# A nanobody against a Bacillaceae IDEAL domain-containing protein

The binder, a nanobody, covered a largely helical face of an IDEAL domain-containing protein from Bacillaceae. Hydrophobic and small polar side chains lined the middle of this surface, flanked by the target's N-terminal loop and by charged residues near its C-terminus.

Target sequence: MTVNHGGSLGMNYFLSYINLILVSRNCSLKQARDLTMELFFKNNIDQYGKETYERFMEAYRELEQKEV

Starting binder sequence: DVQLVESGGGLVQAGGSLRLSCAASGFTFSDYDMYWGRQAPGKGREWVSGIIWNGDVTAYASSVKGRFTISRDNAKNTLYLQMNNLKPEDTALYYCVKKKDKGTSLRLKNDGLYYWGQGTQVTVSS

Co-folded model of the target and the binder:
Amino acid sequence: MTVNHGGSLGMNYFLSYINLILVSRNCSLKQARDLTMELFFKNNIDQYGKETYERFMEAYRELEQKEV
Amino acid sequence: DVQLVESGGGLVQAGGSLRLSCAASGFTFSDYDMYWGRQAPGKGREWVSGIIWNGDVTAYASSVKGRFTISRDNAKNTLYLQMNNLKPEDTALYYCVKKKDKGTSLRLKNDGLYYWGQGTQVTVSS
Repeated sequence: MTVNHGGSLGMNYFLSYINLILVSRNCSLKQARDLTMELFFKNNIDQYGKETYERFMEAYRELEQKEV
Repeated sequence: DVQLVESGGGLVQAGGSLRLSCAASGFTFSDYDMYWGRQAPGKGREWVSGIIWNGDVTAYASSVKGRFTISRDNAKNTLYLQMNNLKPEDTALYYCVKKKDKGTSLRLKNDGLYYWGQGTQVTVSS
């Protein structure tokens, strides 16, 4: 996966990112979260700053609520 | 009306290449994530690749990773799939796929959340 944004990424970016993994890998939402941590964040919450990680977690929680 | 028109399929020998195109109309193409799907004879639909709305992020099924490349040209409202090193197992009807909504969760099994084109046939001979 390739990231071309240079600044802080919004919640909608991560909604698209997680959905892309869900569709392409036919995996669970939790698996998509873990893959995003590995592939995008390099298993480092601070990879792109805490604000970016917070936007990712907001997107994940939004998707989690809709699945329930 | 959303229209997705695939082209570029054909008969090719194993190891060969094809480039598929999808002309999109009836919506603001640059606002939507897009996907390629396929269906081999006698089998269910399979997701192949996806690309987010601005083109920054792509993903691939494990069976095609390293051989297929998805891209988009938002100025031309066109989605592409470059397929290299084709194998007989790649023989299928290939579909351009658009998510109906911009940002809600999706399950691969819920076809009602997507528009699928008519498909273009790819046949890979030994």

All structures and binding changes were computed predictions, not measurements. Numbering ran sequentially along each chain rather than by an antibody scheme.

At the start, binder residues Y35, W47, I52, V57 and A59 covered the hydrophobic patch around target L20 and V23, and binder D33 hydrogen-bonded to target S16. In the binder's CDR3 loop, T104 lay against target K66, R107 formed a salt bridge with target E67, and L108 met target L22 and V23. Each mutant was made from the running best, initially this design.

## The helical patch around target L20 and V23

The first change was G50L in CDR2, where the glycine had only grazed target L20 and S24. With the binder carrying G50L, its affinity was predicted to fall, and the starting design stayed. No reliable pose emerged, so new contacts could not be assigned. There may have been too little room for leucine so close to the helix.

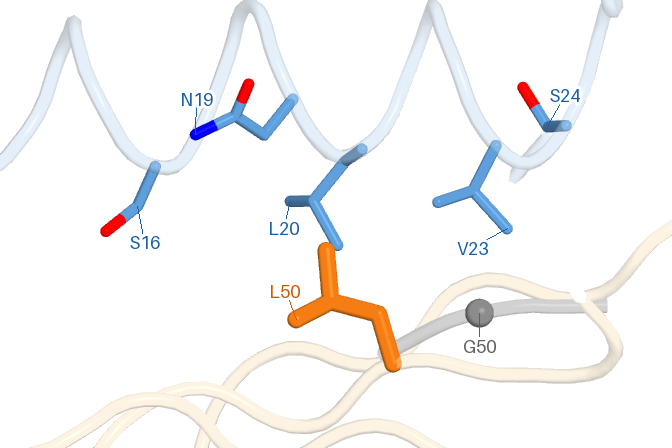
G50L near target L20, V23 and S24, with the old side chain gray, the new one orange and target residues blue. The close-ups each come from a single predicted structure, whose polar contacts are dashed; the text counts only contacts that most of the models share.

L106M changed a CDR3 leucine that had made only faint contact with target N19. Per the model, it probably boosted affinity greatly, and this mutant became the running best. M106 lay against target N19 and V23 and formed a backbone hydrogen bond to N19. The pose shifted, bringing binder W53 onto target N12 and Y13 and binder D33 against target S16, while binder I52, D56 and V57 lost some packing. The flexible, unbranched methionine plausibly let the loop settle closer to the helix.

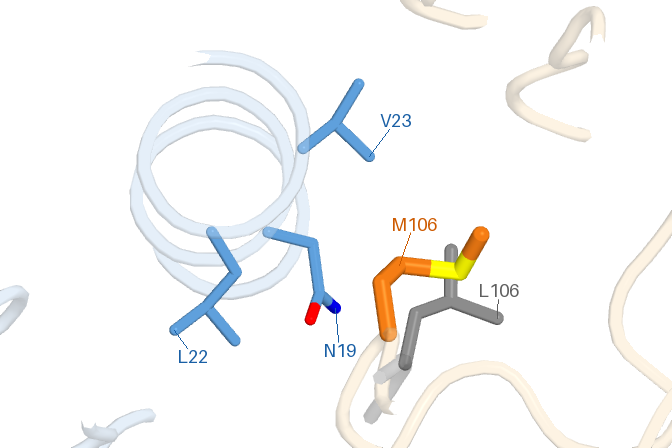
L106M beside target N19, L22 and V23.

The next mutant combined K102G and M106T in CDR3. The lysine had brushed target L15 and N19, and the methionine had held N19 and V23. In this variant, predicted recognition of the target was poorer, and neither change was kept. G102 had no stable contact, T106 touched target L22 instead, and a shifted pose cost binder W53 its packing. Short, branched threonine may have lacked methionine's reach, although the glycine could also have contributed.

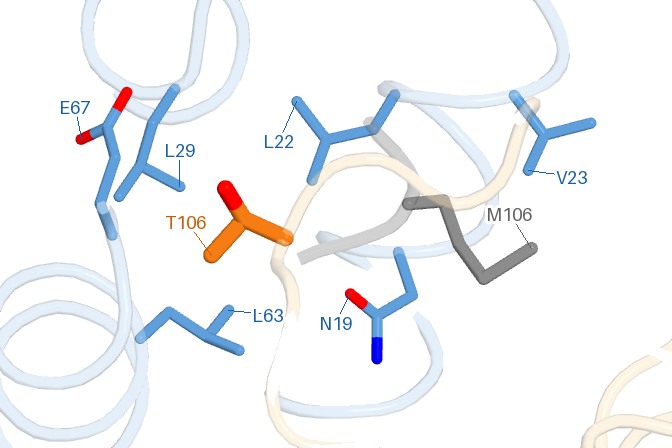
M106T with target N19, L22 and V23.

G50K placed a lysine at the CDR2 glycine, which now sat just within reach of target L20 and V23. With G50K, the binder's affinity was expected to fall sharply, and the change was dropped. The binder could not be placed with confidence. As with leucine, crowding seemed likely, perhaps compounded by burying a charge against hydrophobic side chains.

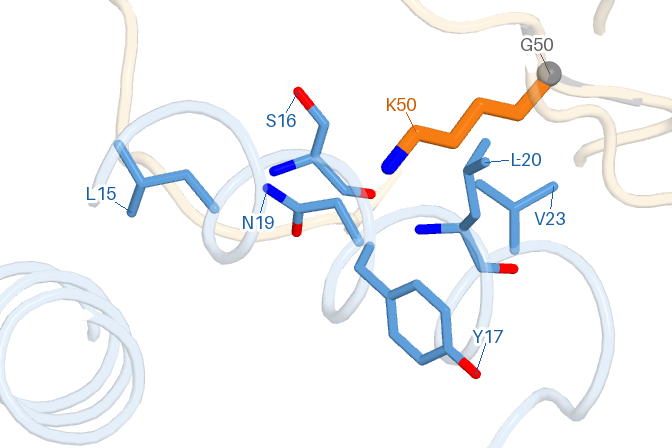
G50K laid onto the earlier design's pose, near target N19, L20 and V23.

## Target S16 and the charged edge

D33N in CDR1 came with D101S in CDR3. D33 had hydrogen-bonded to target S16, while D101 had formed a salt bridge with target K66 near the like-charged target E62. Per the model, the pair probably lowered affinity greatly, and it was discarded. Either change could have disturbed a polar contact, but with no dependable pose this mutant could not separate them.

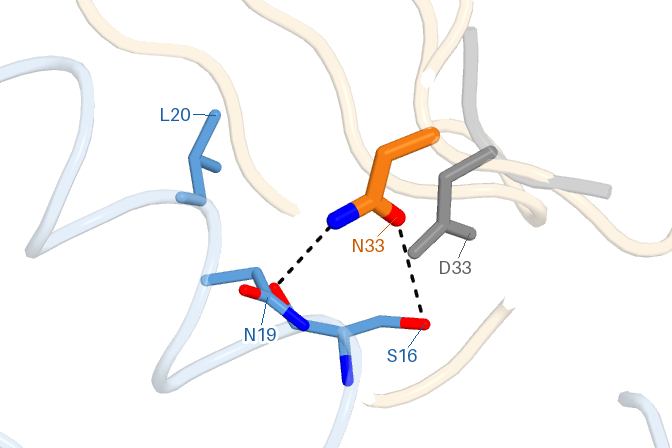
D33N near target S16, N19 and L20.

G103A added a methyl group to a CDR3 glycine that had skimmed target L15, E62, L63 and K66. In this variant, modelled recognition was poorer, so glycine stayed. A103 rested on target E62 and K66, and binder D56 gained contact with target N4. These gains did not explain the decline; perhaps a methyl group buried too little surface to repay the restriction it placed on the backbone.

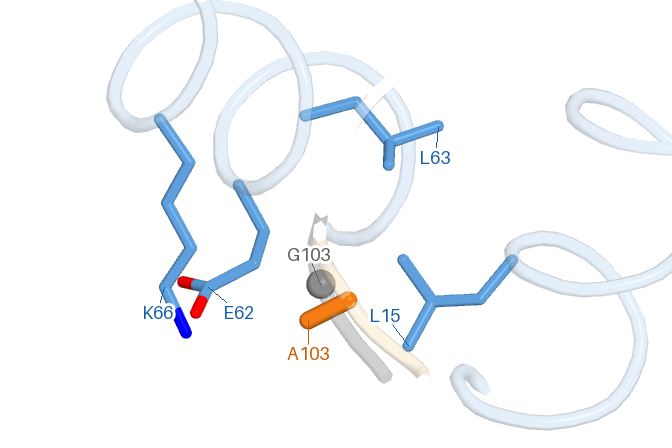
G103A among target L15, E62, L63 and K66.

G103P replaced the same lightly engaged glycine with proline. With this change, the binder's affinity was predicted to fall, and the running best stood. The pose moved, leaving P103 loosely near target N12, L15 and S16. Binder W53 lost its packing, although binder Y35, I52 and V57 gained some. The proline ring may have bent the loop away from the charged edge.

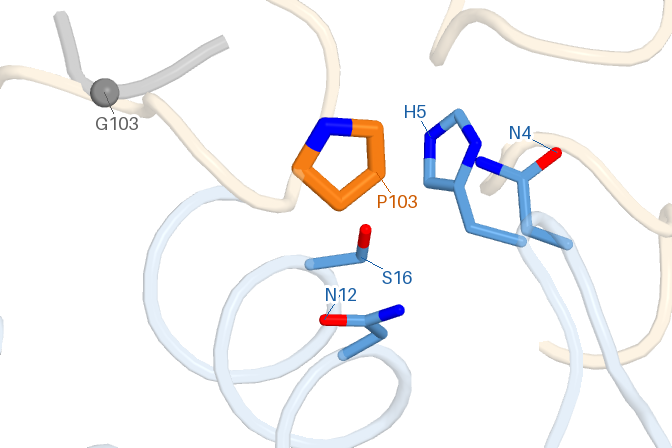
G103P near target N12 and S16, with the old binder laid onto the new pose.

D33Y was paired with S105V in CDR3. The aspartate had bonded to target S16, and the serine had lightly touched target N19, L22, L29 and L63. Per the model, these changes probably lowered affinity by a wide margin, and both were dropped. No trustworthy pose was found. A bulky ring at the S16 contact was a possible cause, but valine's share remained unknown.

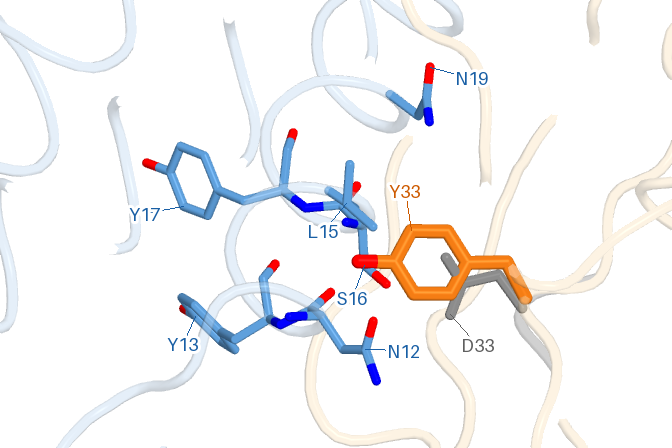
D33Y laid onto the earlier design's pose, near target Y13, S16 and N19.

D101S was then made alone, replacing the aspartate that had paired with target K66 beside E62. In this variant, computed recognition was far poorer, and D101 was retained. S101 made no lasting contact, and binder T104 lost a backbone hydrogen bond to target N19, while binder I52 and V57 gained packing. The salt bridge apparently outweighed any repulsion from target E62. This change could by itself have accounted for the earlier result with D33N.

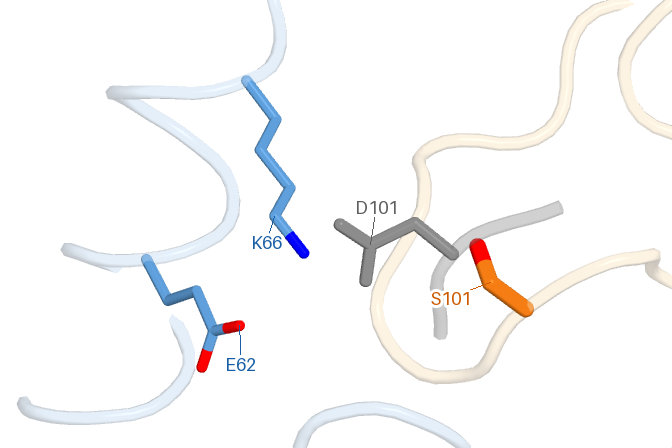
D101S opposite target E62 and K66.

G103E and S105D introduced acids where the glycine had lain loosely near target E62 and K66, and the serine near target L22, L29 and L63. With both changes, the binder's affinity was expected to fall, and neither went forward. E103 formed a salt bridge and a backbone hydrogen bond with target K66 but sat near E62, while D105 pressed against target L63. Charge repulsion, or the cost of stripping water from an acid beside leucines, may have outweighed the new bonds.

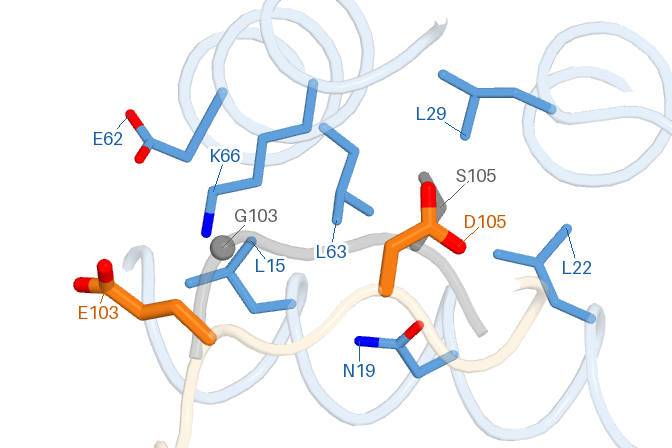
G103E and S105D with target L22, L29, E62, L63 and K66.

## CDR2 and the patch around target Y13 and Y17

W53L and D56A both altered CDR2. The tryptophan had covered target N12, Y13 and S16, whereas the aspartate had scarcely reached target T2. Per the model, the pair probably reduced affinity severely, and it was set aside. The pose was too uncertain to interpret. Loss of the broad indole ring seemed the likelier cause, though neither change was tested alone.

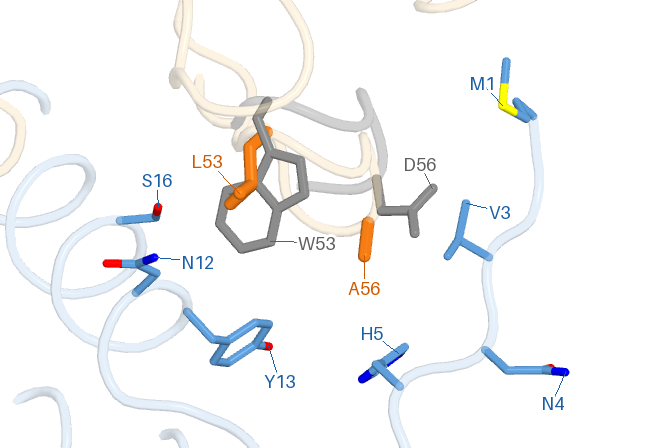
W53L and D56A near target N4, N12, Y13 and S16.

V57L in CDR2 came with K102P in CDR3. The valine had rested on target L20, and the lysine had grazed target L15 and N19. In this variant, predicted recognition was better, making it the running best. L57 reached target Y17 as well as L20, while P102 only brushed target L15. Binder R107 gained target L22 and S28, and binder K109 formed a salt bridge with target E67, although packing on target S16 diminished. Leucine's reach, a stiffer CDR3 or both could have helped.

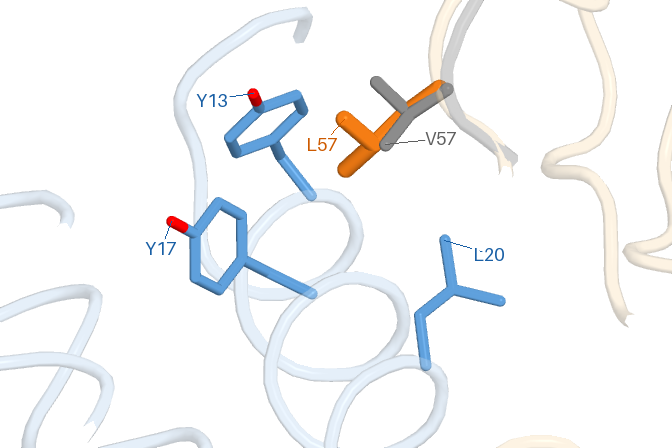
V57L beside target Y13, Y17 and L20.

L57W and P102Q revisited those positions, replacing the leucine on target Y17 and L20 and the proline near target L15. With these changes, the binder's affinity was predicted to fall, so L57 and P102 stayed. W57 made only glancing contact with target Y13 and L20, and Q102 hydrogen-bonded to target N12. Tryptophan may have fitted the patch poorly, though the change at 102 could not be excluded.

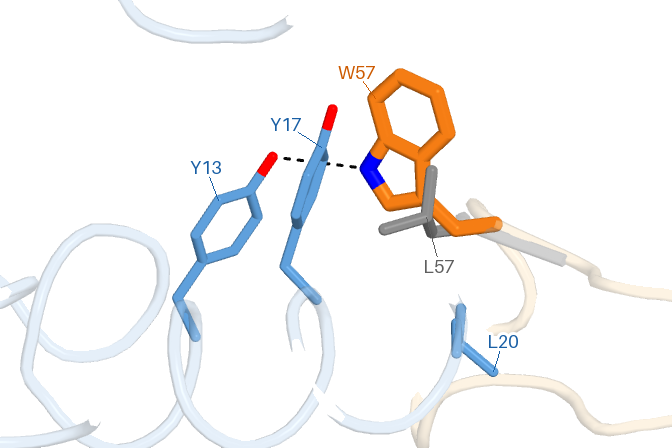
L57W beside target Y13, Y17 and L20.

## CDR3 and the surface from target L15 to E67

S105F enlarged a serine that had lightly contacted target N19, L22 and L63. Per the model, it probably lowered affinity, and it was not kept. F105 packed against target L22, L29, L63 and E67, but binder R107 lost target L22 and S28, and binder K109 lost its salt bridge. The ring seemed to win its contacts at its neighbours' expense.

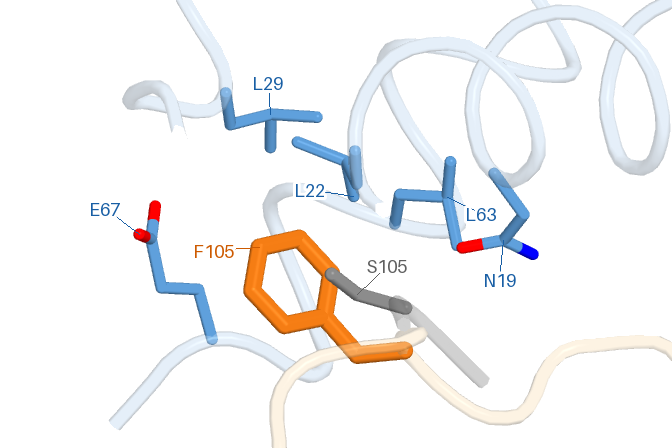
S105F among target L22, L29, L63 and E67.

K99Q and S105Y changed CDR3 residues that had both skimmed target N19, the serine also lying near target L22 and L63. In this variant, modelled recognition was poorer, and the running best stood. Q99 remained marginal, while Y105 lay against target L22, L29 and E67 and hydrogen-bonded to E67. Binder R107 again lost packing, and binder D101 lost its salt bridge. The resemblance to S105F suggested crowding by the ring, although K99Q was not isolated.

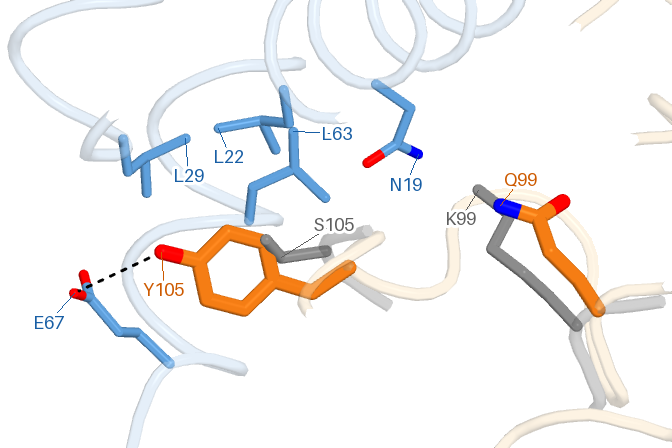
S105Y and K99Q with target N19, L22, L29 and E67.

T104S removed a methyl group from a threonine in slight contact with target N19 and L63. With T104S, the binder's affinity was expected to hold about steady, and threonine stayed. S104 was similarly loose against target N19, L63 and K66, suggesting that the methyl group had contributed little.

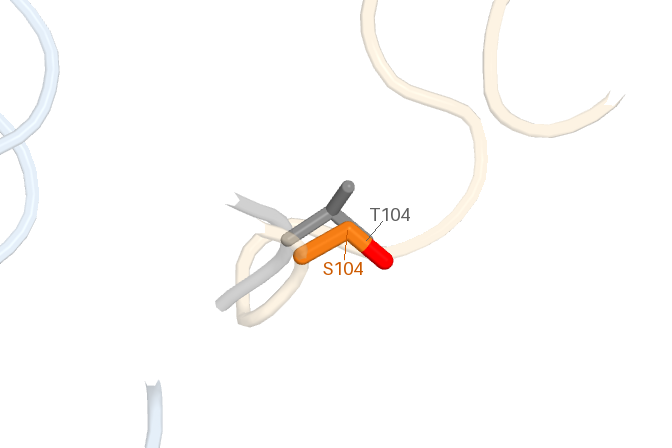
T104S, with no target residue close enough to be drawn.

T104L put a larger, nonpolar side chain at the same spot near target N19 and L63. Per the model, it probably did not alter affinity appreciably, and it was not adopted. L104 formed a backbone hydrogen bond to target N19 but added no packing. The side chain at this position appeared to matter little.

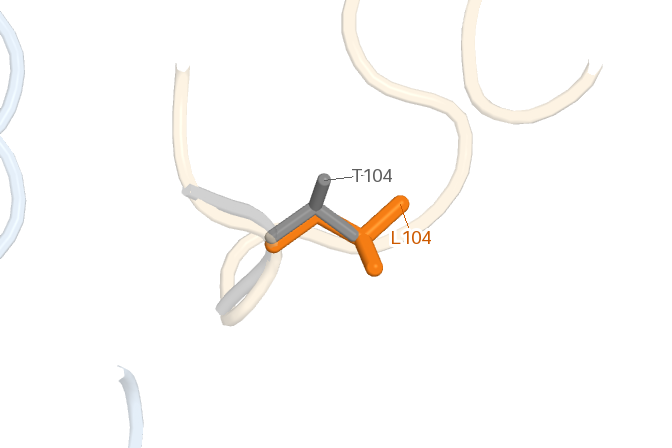
T104L, with no target residue near enough to appear.

P102A and G103Y replaced the proline that had brushed target L15 and the glycine that had grazed target E62, L63 and K66. In this variant, predicted recognition was better, and it became the running best. A102 stayed peripheral, Y103 spread across target M11, L15, E62 and K66, and binder K109 lost its salt bridge. Unlike the earlier replacements at 103, tyrosine packed against hydrophobic M11 and L15, which may have repaid the loss of glycine. Removing the adjacent proline could also have helped.

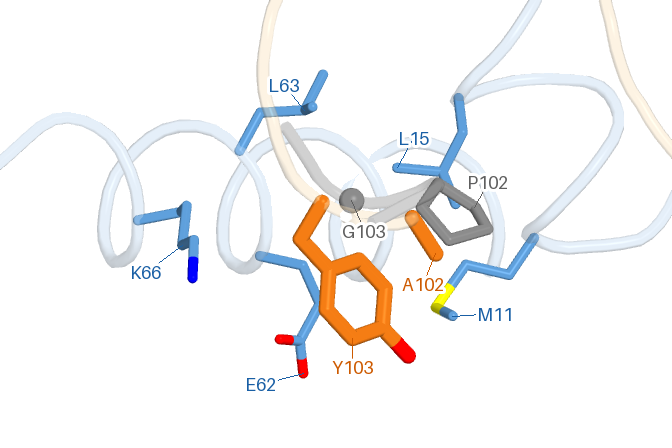
G103Y and P102A with target M11, L15, E62 and K66.

M106A was combined with R107N. The methionine had held target N19 and V23, and the arginine had lain along target L22, S28 and L29 while pairing with E67. With both changes, the binder's affinity was predicted to fall steeply, and neither was kept. A106 only skimmed target L22 and V23, N107 hydrogen-bonded to target N26 instead, and binder K109 came off target E67. Both shorter side chains gave up contacts, so the cost was plausibly shared.

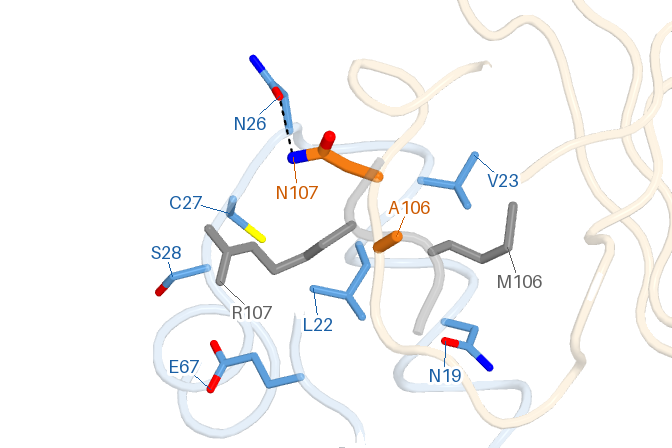
R107N and M106A near target N19, L22, V23, N26 and E67.

## The whole interface

The best design overall carried V57L, K102A, G103Y and L106M relative to the start. It was predicted to bind far better than the starting design, and its interface was modelled with confidence.

Final binder sequence: DVQLVESGGGLVQAGGSLRLSCAASGFTFSDYDMYWGRQAPGKGREWVSGIIWNGDLTAYASSVKGRFTISRDNAKNTLYLQMNNLKPEDTALYYCVKKKDAYTSMRLKNDGLYYWGQGTQVTVSS

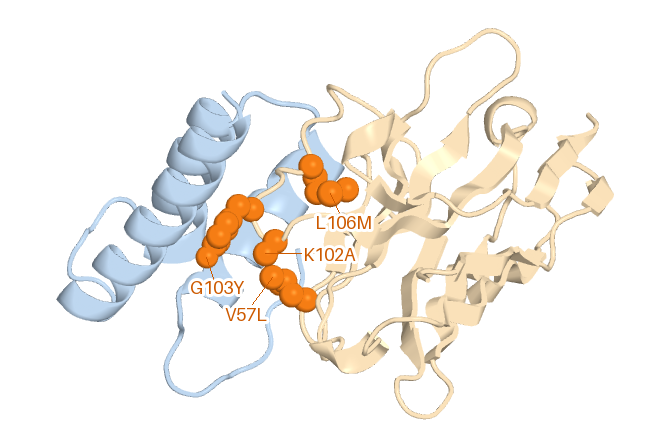
The final complex, with the target pale blue, the binder pale orange and the side chains that differ from the start as orange spheres.

The predictions favored a binder that laid fitting nonpolar side chains along the target's helical face and met its charged edge with opposite charges. The clearest evidence supported a flexible methionine at binder 106, against target N19 and V23, and an acidic residue at binder 101, opposite target K66. Paired changes gave less direct support to leucine at 57 on target Y17 and L20, tyrosine at 103 reaching target M11 and L15, tryptophan at 53 over target N12 and Y13, and arginine at 107 beside target E67. Binder D33 retained its hydrogen bond to target S16, but was never changed alone.

The predictions also favored keeping glycine at binder 50 and a small serine at 105, while 104 tolerated serine or leucine. They argued against large side chains at 50, aromatic rings at 105, and alanine or proline at 103. Added contacts did not reliably improve predicted binding, particularly when they displaced those that neighbouring residues already made.